# A helical minibinder for a Pseudomonas lurida autoinducer binding domain

The target is an autoinducer binding domain-containing protein from Pseudomonas lurida, possibly just one domain of it, and the binder is a 64-residue minibinder. Structures and outcomes alike are computed rather than measured, with each effect drawn from a comparison of modelled interfaces.

Target sequence: MFESFQLGSAELGYEYCSVLLLRTDTPSATPLFSKSSFPDIWNQHFKQNYDYQNNPIVSHCQASALHMLWSWSLFNPLPKLWEDLCRFGLQHGFSQAVHDPHGLTGILCFARKVPGHPSRGLL

Starting design: MTKKEFVARMNAAILRVILRSIRRGDTKEEVEENLRRLADRVLSRVSNPEHRRIARELVSAYMN

In silico complex, binder last:
Amino acid sequence: MFESFQLGSAELGYEYCSVLLLRTDTPSATPLFSKSSFPDIWNQHFKQNYDYQNNPIVSHCQASALHMLWSWSLFNPLPKLWEDLCRFGLQHGFSQAVHDPHGLTGILCFARKVPGHPSRGLL
Amino acid sequence: MTKKEFVARMNAAILRVILRSIRRGDTKEEVEENLRRLADRVLSRVSNPEHRRIARELVSAYMN
């Protein structure tokens, strides 16, 4: 399952992806499925400091089926998360949501690290 | 349709099949059959060689 989305991430030009499957409108703190290729240090930091119930990506994805680019303004309700994304070099990303009519939601997140130098045109 | 738009649509289509399969309690074999059916439907409608390659690769990766 996840390998398909990792290939899709690479085709989109993003090194990292994550998948989150939720029940819509459920108060559950635990997703049905969650997997990520984001750096382990980021995944541990996120797990220790955040949850899904106040995550701006989750909130926007539950309200809309449109994909969205990550920006400072998207993270206004939780600005520390945006600061952390920037600190880890993961601010260049976007999310895509899929809603099942029977109360399930899938969320894909894609991110790329800002390179210290461009790799294109191997100078 | 751009490559990026096509990948996004394939991601959505694959994920929609998976969500339905979770809701229905489908077996692994049933999920794989539904994804093969998705791939067949896409390939019957899409002539762009790059899009066809992407559709095959994304569905095949799930089955590994």
């Amino acid at each position: 399952m996840f390998e398909s989305f990792q290939l899709g991430s690479a085709e989109l030009g993003y090194e990292y992806c994550s998948v989150l499957l939720l029940r819509t409108d459920t108060p559950s703190a635990t997703p049905l499925f969650s997997k990520s290729s984001f750096p382990d240090i980021w995944n541990q930091h996120f797990k220790q400091n955040y949850d899904y119930q106040n995550n701006p990506i989750v909130s926007h994805c539950q309200a809309s089926a449109l994909h969205m680019l990550w920006s400072w303004s998207l993270f206004n309700p939780l600005p520390k998360l945006w600061e952390d994304l920037c600190r880890f070099g993961l601010q260049h990303g976007f999310s895509q949501a899929v809603h099942d009519p029977h109360g399930l939601t899938g969320i894909l997140c894609f991110a790329r690290k800002v390179p210290g130098h461009p790799s294109r045109g191997l100078l | 349709m751009t490559k990026k738009e096509f990948v996004a649509r394939m991601n959505a289509a694959i994920l929609r099949v998976i969500l339905r399969s979770i809701r229905r309690g489908d077996t692994k074999e049933e999920v794989e059959e539904n994804l093969r059916r998705l791939a067949d439907r896409v390939l019957s409608r899409v002539s762009n060689p790059e899009h066809r390659r992407i559709a095959r690769e994304l569905v095949s990766a799930y089955m590994n």

The binder's first helix lies across a helix and several strands of the target. In its middle, Asn11, Ile14, Leu15 and Leu19 meet a largely nonpolar surface that includes the target's Phe5, Val98 and Leu108. At either end, the binder's Lys3 and Arg23 form salt bridges with the target's Glu11 and Asp100, respectively. The binder's third helix rests against the target's N-terminal stretch, from Met1 to Glu11.

Each step makes one mutation in the current lead, the best design up to that point.

## Step 1: K3E

Think of K3E as a large downgrade to predicted binding. The binder's Lys3 pairs with the target's Glu11, but with glutamate there, the variant cannot be placed on the target with any certainty. Its contacts are therefore unknown, though turning an attractive charge pair into a repulsive one is a likely cause. The starting design remains the current lead.

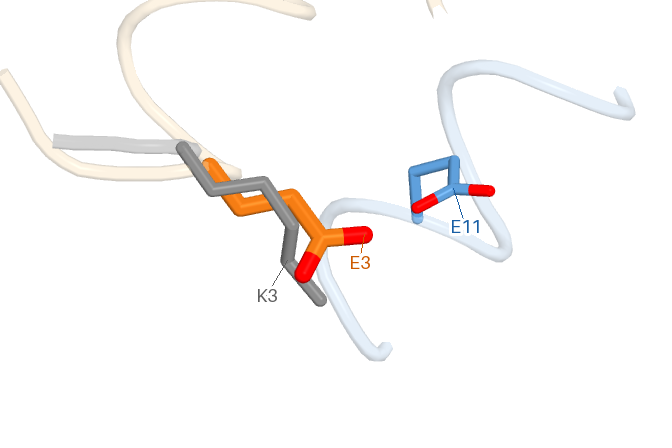
K3E near the target's Glu11, with the variant laid onto the earlier design's pose, the old side chain in gray, the new one in orange and the target in blue. The close-ups each come from a single predicted structure, whose polar contacts are dashed; a bond that most other predictions lack is treated as absent in the text.

## Step 2: A8L

The A8L variant's modelled grip on the target is tighter than before. Ala8, in the first helix, offers only a backbone hydrogen bond to the target's Gln96. Leucine keeps that bond and adds packing against the target's Leu12, His67, Phe94, Gln96 and Leu122. It probably fills a partly hydrophobic space that alanine is too short to reach, outweighing the loss of a hydrogen bond between the binder's Arg23 and the target's His102. A8L is carried forward.

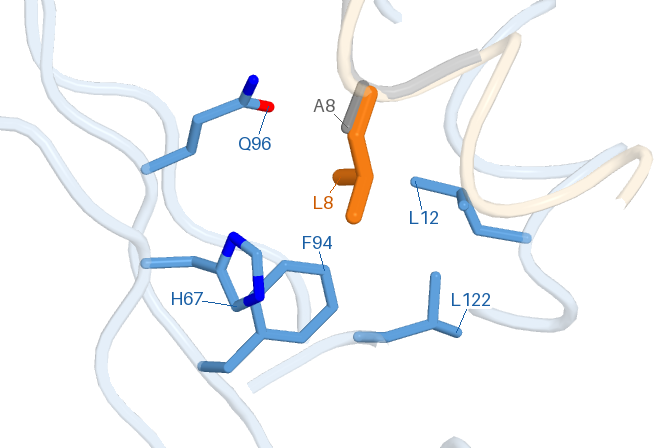
A8L with the target's Leu12, His67, Phe94, Gln96 and Leu122.

## Step 3: L19F

Provided L19F is present, the binder's hold is expected to tighten. Farther along the first helix, Leu19 in the current lead lies against the target's Val98, Asp100, Leu104, Thr105 and Gly106, and phenylalanine touches the same residues. Elsewhere, the binder's Ala12 reaches the target's Val98, while contacts with the target's Leu122 and between binder Val7 and target Glu11 drop away.

These changes do not clearly explain the gain. A broad, flat ring may simply cover the strands better, especially over a glycine, which has no side chain to obstruct it. L19F joins A8L in the current lead.

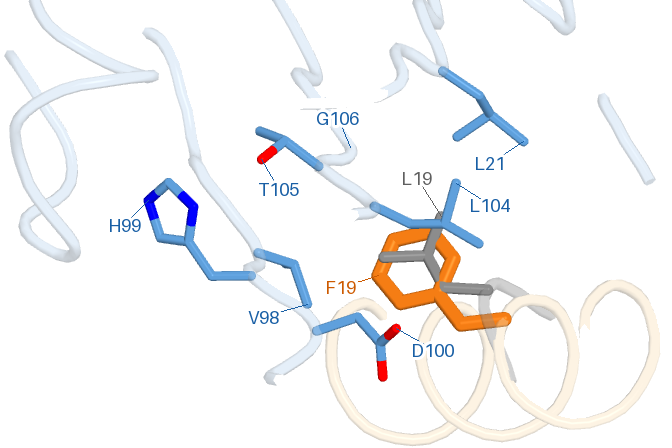
L19F with the target's Leu21, Val98, His99, Asp100, Leu104, Thr105 and Gly106.

## Step 4: K3R

K3R, when placed in the current lead, leaves predicted binding about where it was. Arginine preserves the salt bridge to the target's Glu11, and also packs against that residue and hydrogen-bonds to its backbone. Taken with K3E, this suggests that the positive charge matters more than which side chain supplies it. Lys3 stays.

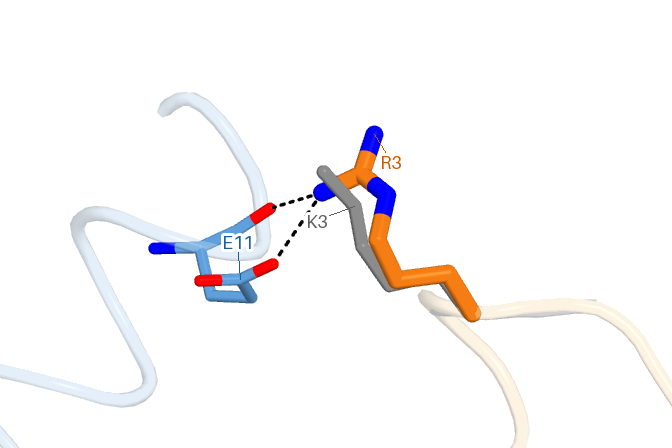
K3R beside the target's Glu11.

## Step 5: R9E

Think of R9E as a neutral mutation for computed binding. Although position 9 is on the binder's first helix, neither arginine nor glutamate makes lasting contact with the target. That is probably why a charge reversal passes here but not at position 3. The current lead keeps Arg9.

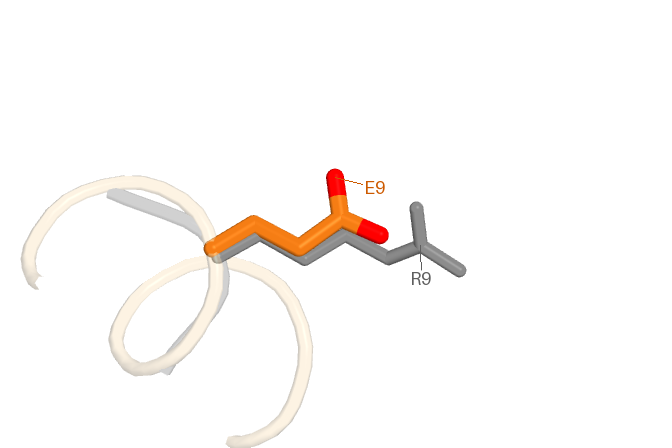
R9E, with no target residue close enough to be drawn.

## Step 6: E57S

The E57S variant's predicted grip is essentially no tighter or looser than before. Glu57, in the third helix, sits near the like-charged Glu11 of the target. Serine removes that pairing and only grazes the target's Leu7. Any repulsion may be mild to begin with, since the binder's Lys3 and Arg53 also engage Glu11. The mutation is not kept.

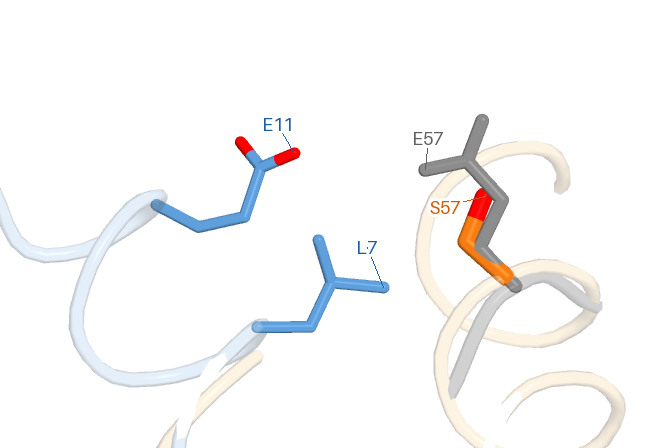
E57S with the target's Leu7 and Glu11.

## Step 7: E33R

With E33R present, modelled binding holds about steady. Position 33 belongs to the binder's second helix and stays off the interface with either side chain, so the new positive charge has no evident partner on the target. Glu33 stays.

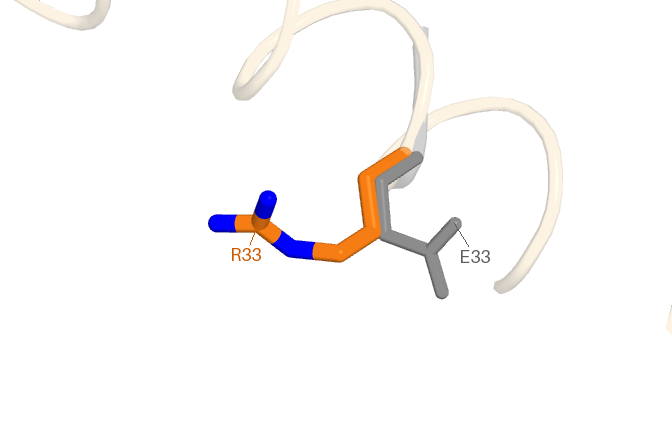
E33R, with no target residue near enough to show.

## Step 8: K4R

Placed in the current lead, K4R makes little difference to predicted binding. The binder's Lys4 rests on the target's Leu12, and arginine extends that contact to Phe94. Meanwhile, the binder's Leu8 loses touch with Leu12, so the packing may be redistributed more than improved. Lys4 is retained.

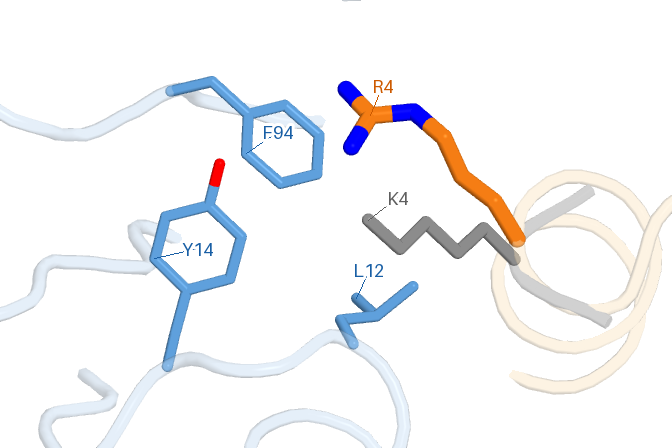
K4R with the target's Leu12, Tyr14 and Phe94.

## Step 9: N11W

Think of N11W as a major downgrade to modelled binding. In the current lead, the binder's Asn11 sits against the target's Phe5 and Leu108 and hydrogen-bonds to Gln96. Tryptophan gives up that bond while spreading over the target's Phe5, Gly8, Ser9, Leu12, Leu108 and Phe110.

Other contacts along the helix shift: the binder's Leu8, Ile14 and Phe19 part from the target's Leu12, Phe5 and Gly106, respectively. The bulky ring probably disturbs how the helix sits, though this cost cannot be separated from that of the lost bond. Touching more residues need not mean a better fit, and Asn11 stays.

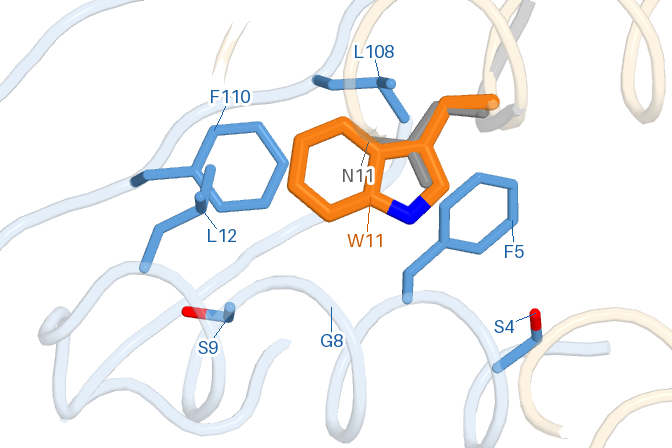
N11W among the target's Ser4, Phe5, Gly8, Ser9, Leu12, Leu108 and Phe110.

## Step 10: N64R

The N64R variant is predicted to grip about as tightly as before. Asn64, the binder's last residue, lies in a loop with no consistent target contact. Arginine brushes the target's Glu3 without forming a salt bridge, perhaps because a chain end is too mobile to hold the charges together. The current lead is unchanged.

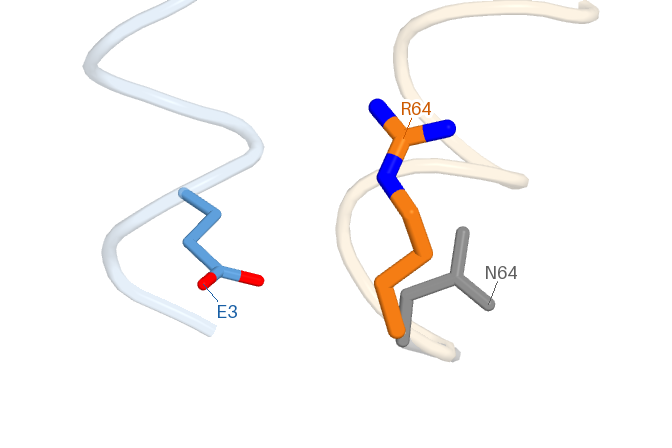
N64R near the target's Glu3.

## Step 11: E57M

Provided E57M is present, the binder's hold is expected to stay much the same. Methionine removes the negative charge near the target's Glu11 and packs against both it and Leu7, while the binder's Leu8 again loses the target's Leu12. With serine also neutral, position 57 looks tolerant: neither shedding its charge nor adding nonpolar contact brings a clear benefit. Glu57 remains.

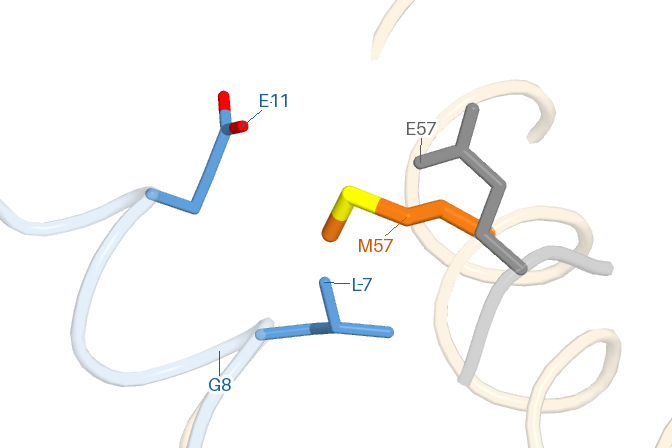
E57M with the target's Leu7, Gly8 and Glu11.

## Step 12: R16K

R16K, introduced into the current lead, leaves computed binding roughly where it was. Both side chains reach from the first helix to lie against the target's Val98. The contact probably depends on the hydrocarbon stem they share rather than on the charged tip. Arg16 stays.

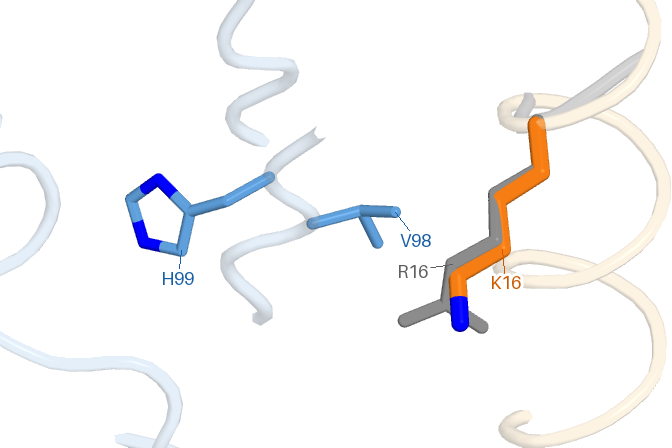
R16K with the target's Val98 and His99.

## Step 13: L8Y

Think of L8Y as a downgrade to predicted binding. Tyrosine keeps Leu8's packing on the target's Leu12, Phe94 and Gln96, along with the backbone hydrogen bond to Gln96, and also touches His67. The contacts do not account for the decline. Since leucine does better than both alanine and tyrosine, the space may suit a medium aliphatic group more than a rigid ring with a polar tip. Leu8 stays.

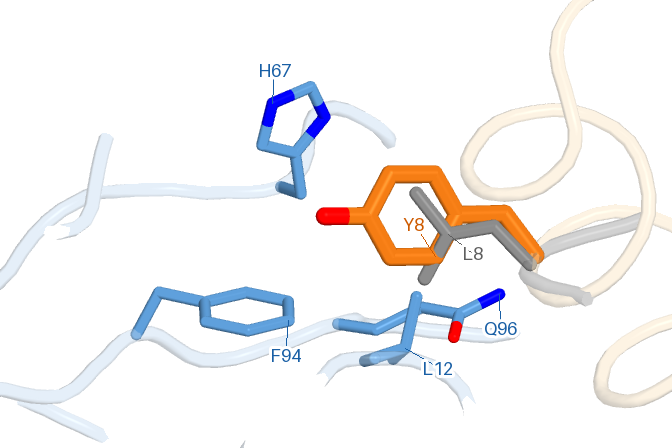
L8Y with the target's Leu12, His67, Phe94 and Gln96.

## Step 14: L58Q

The L58Q variant's computed grip is about the same as before. Leu58, in the third helix, packs against the target's Leu7 and hydrogen-bonds through its own backbone to the target's Ser4. Glutamine keeps that bond, loses the Leu7 contact and adds a hydrogen bond to the backbone of Ser4. The polar gain may offset the nonpolar loss. Leu58 is retained.

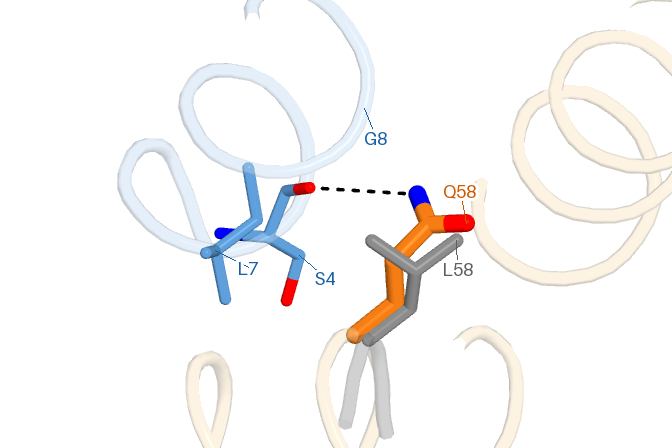
L58Q with the target's Ser4, Leu7 and Gly8.

## Step 15: F19T

With F19T present, the modelled hold loosens sharply. The binder's Phe19 spans the target's Val98, Asp100 and Leu104 through Gly106, whereas threonine reaches only Leu21 and Leu104. The binder's Ala12 and Ile22 also lose their contacts with the target's Val98 and Leu104. A short, polar side chain probably leaves this patch poorly covered, and threonine's β-branching is also less suited to a helix. Phe19 stays.

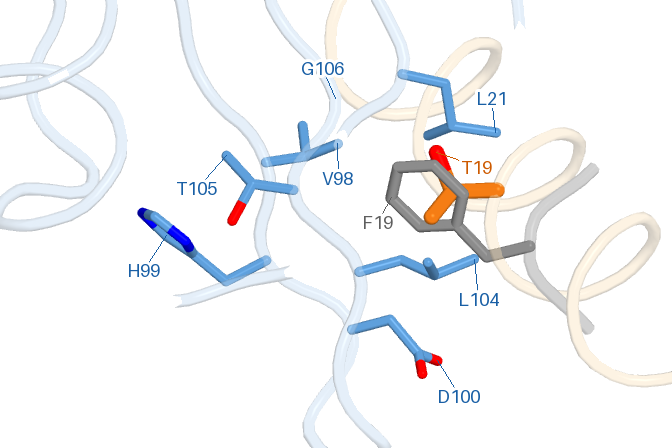
F19T with the target's Leu21, Val98, His99, Asp100, Leu104, Thr105 and Gly106.

## Step 16: F19Y

F19Y, when placed in the current lead, shifts predicted binding unfavorably. Tyrosine keeps contact with the target's Asp100 and Leu104 but leaves Val98, Thr105 and Gly106 for Leu32, His102 and Gly103, hydrogen-bonding to the backbone of His102. The binder's Arg23 loses its salt bridge to Asp100, and Ile22 no longer rests on Leu104. The added hydroxyl seems to draw the ring out of its seat, at a cost the new bond does not repay. Phe19 is kept.

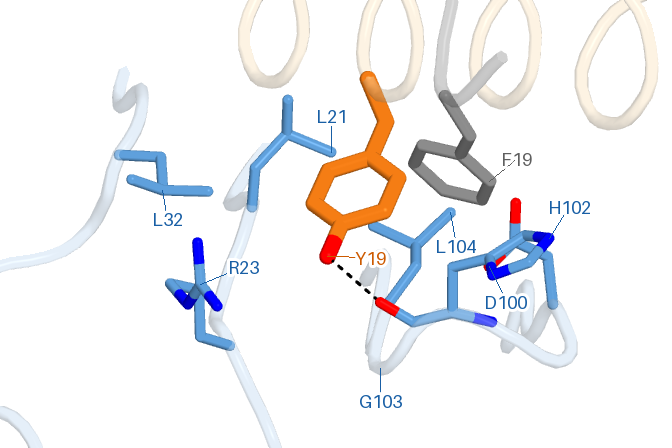
F19Y with the target's Leu21, Arg23, Leu32, Asp100, His102, Gly103 and Leu104.

## The final design

The best design overall carries A8L and L19F. Its interface is confidently modelled, and its predicted binding is far better than that of the starting design.

Final sequence: MTKKEFVLRMNAAILRVIFRSIRRGDTKEEVEENLRRLADRVLSRVSNPEHRRIARELVSAYMN

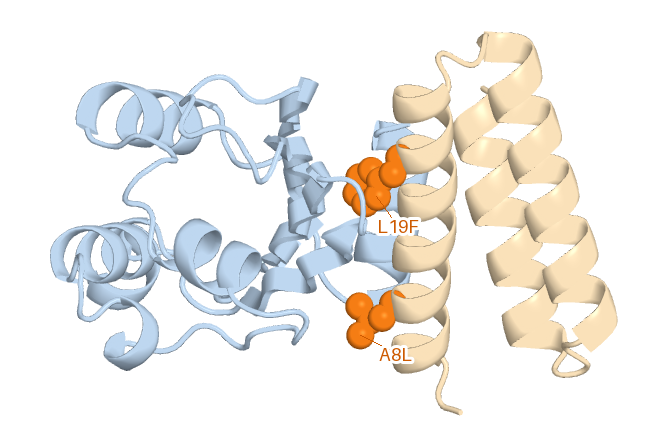
The final complex, with the target in pale blue, the binder in pale orange and the side chains that differ from the start as orange spheres.

## What this target wants from a binder

The predictions favor an interface carried by the binder's first helix, with well-fitted nonpolar side chains. Position 8 does best with leucine, against the target's Leu12, Phe94 and Gln96. Position 19 does best with phenylalanine, over the target's Val98 and Leu104 through Gly106. Between them, position 11 prefers the compact, hydrogen-bonding asparagine to tryptophan, and position 3 suits lysine or arginine opposite the target's Glu11. The binder's Leu15 and Arg23 also sit in the interface but are untested.

The predictions argue against a negative charge at position 3, tryptophan's bulk at 11, tyrosine at 8 or 19, and a short polar residue at 19. Binder positions 4, 9, 16, 33, 57, 58 and 64 accept the substitutions tried with little change in expected binding.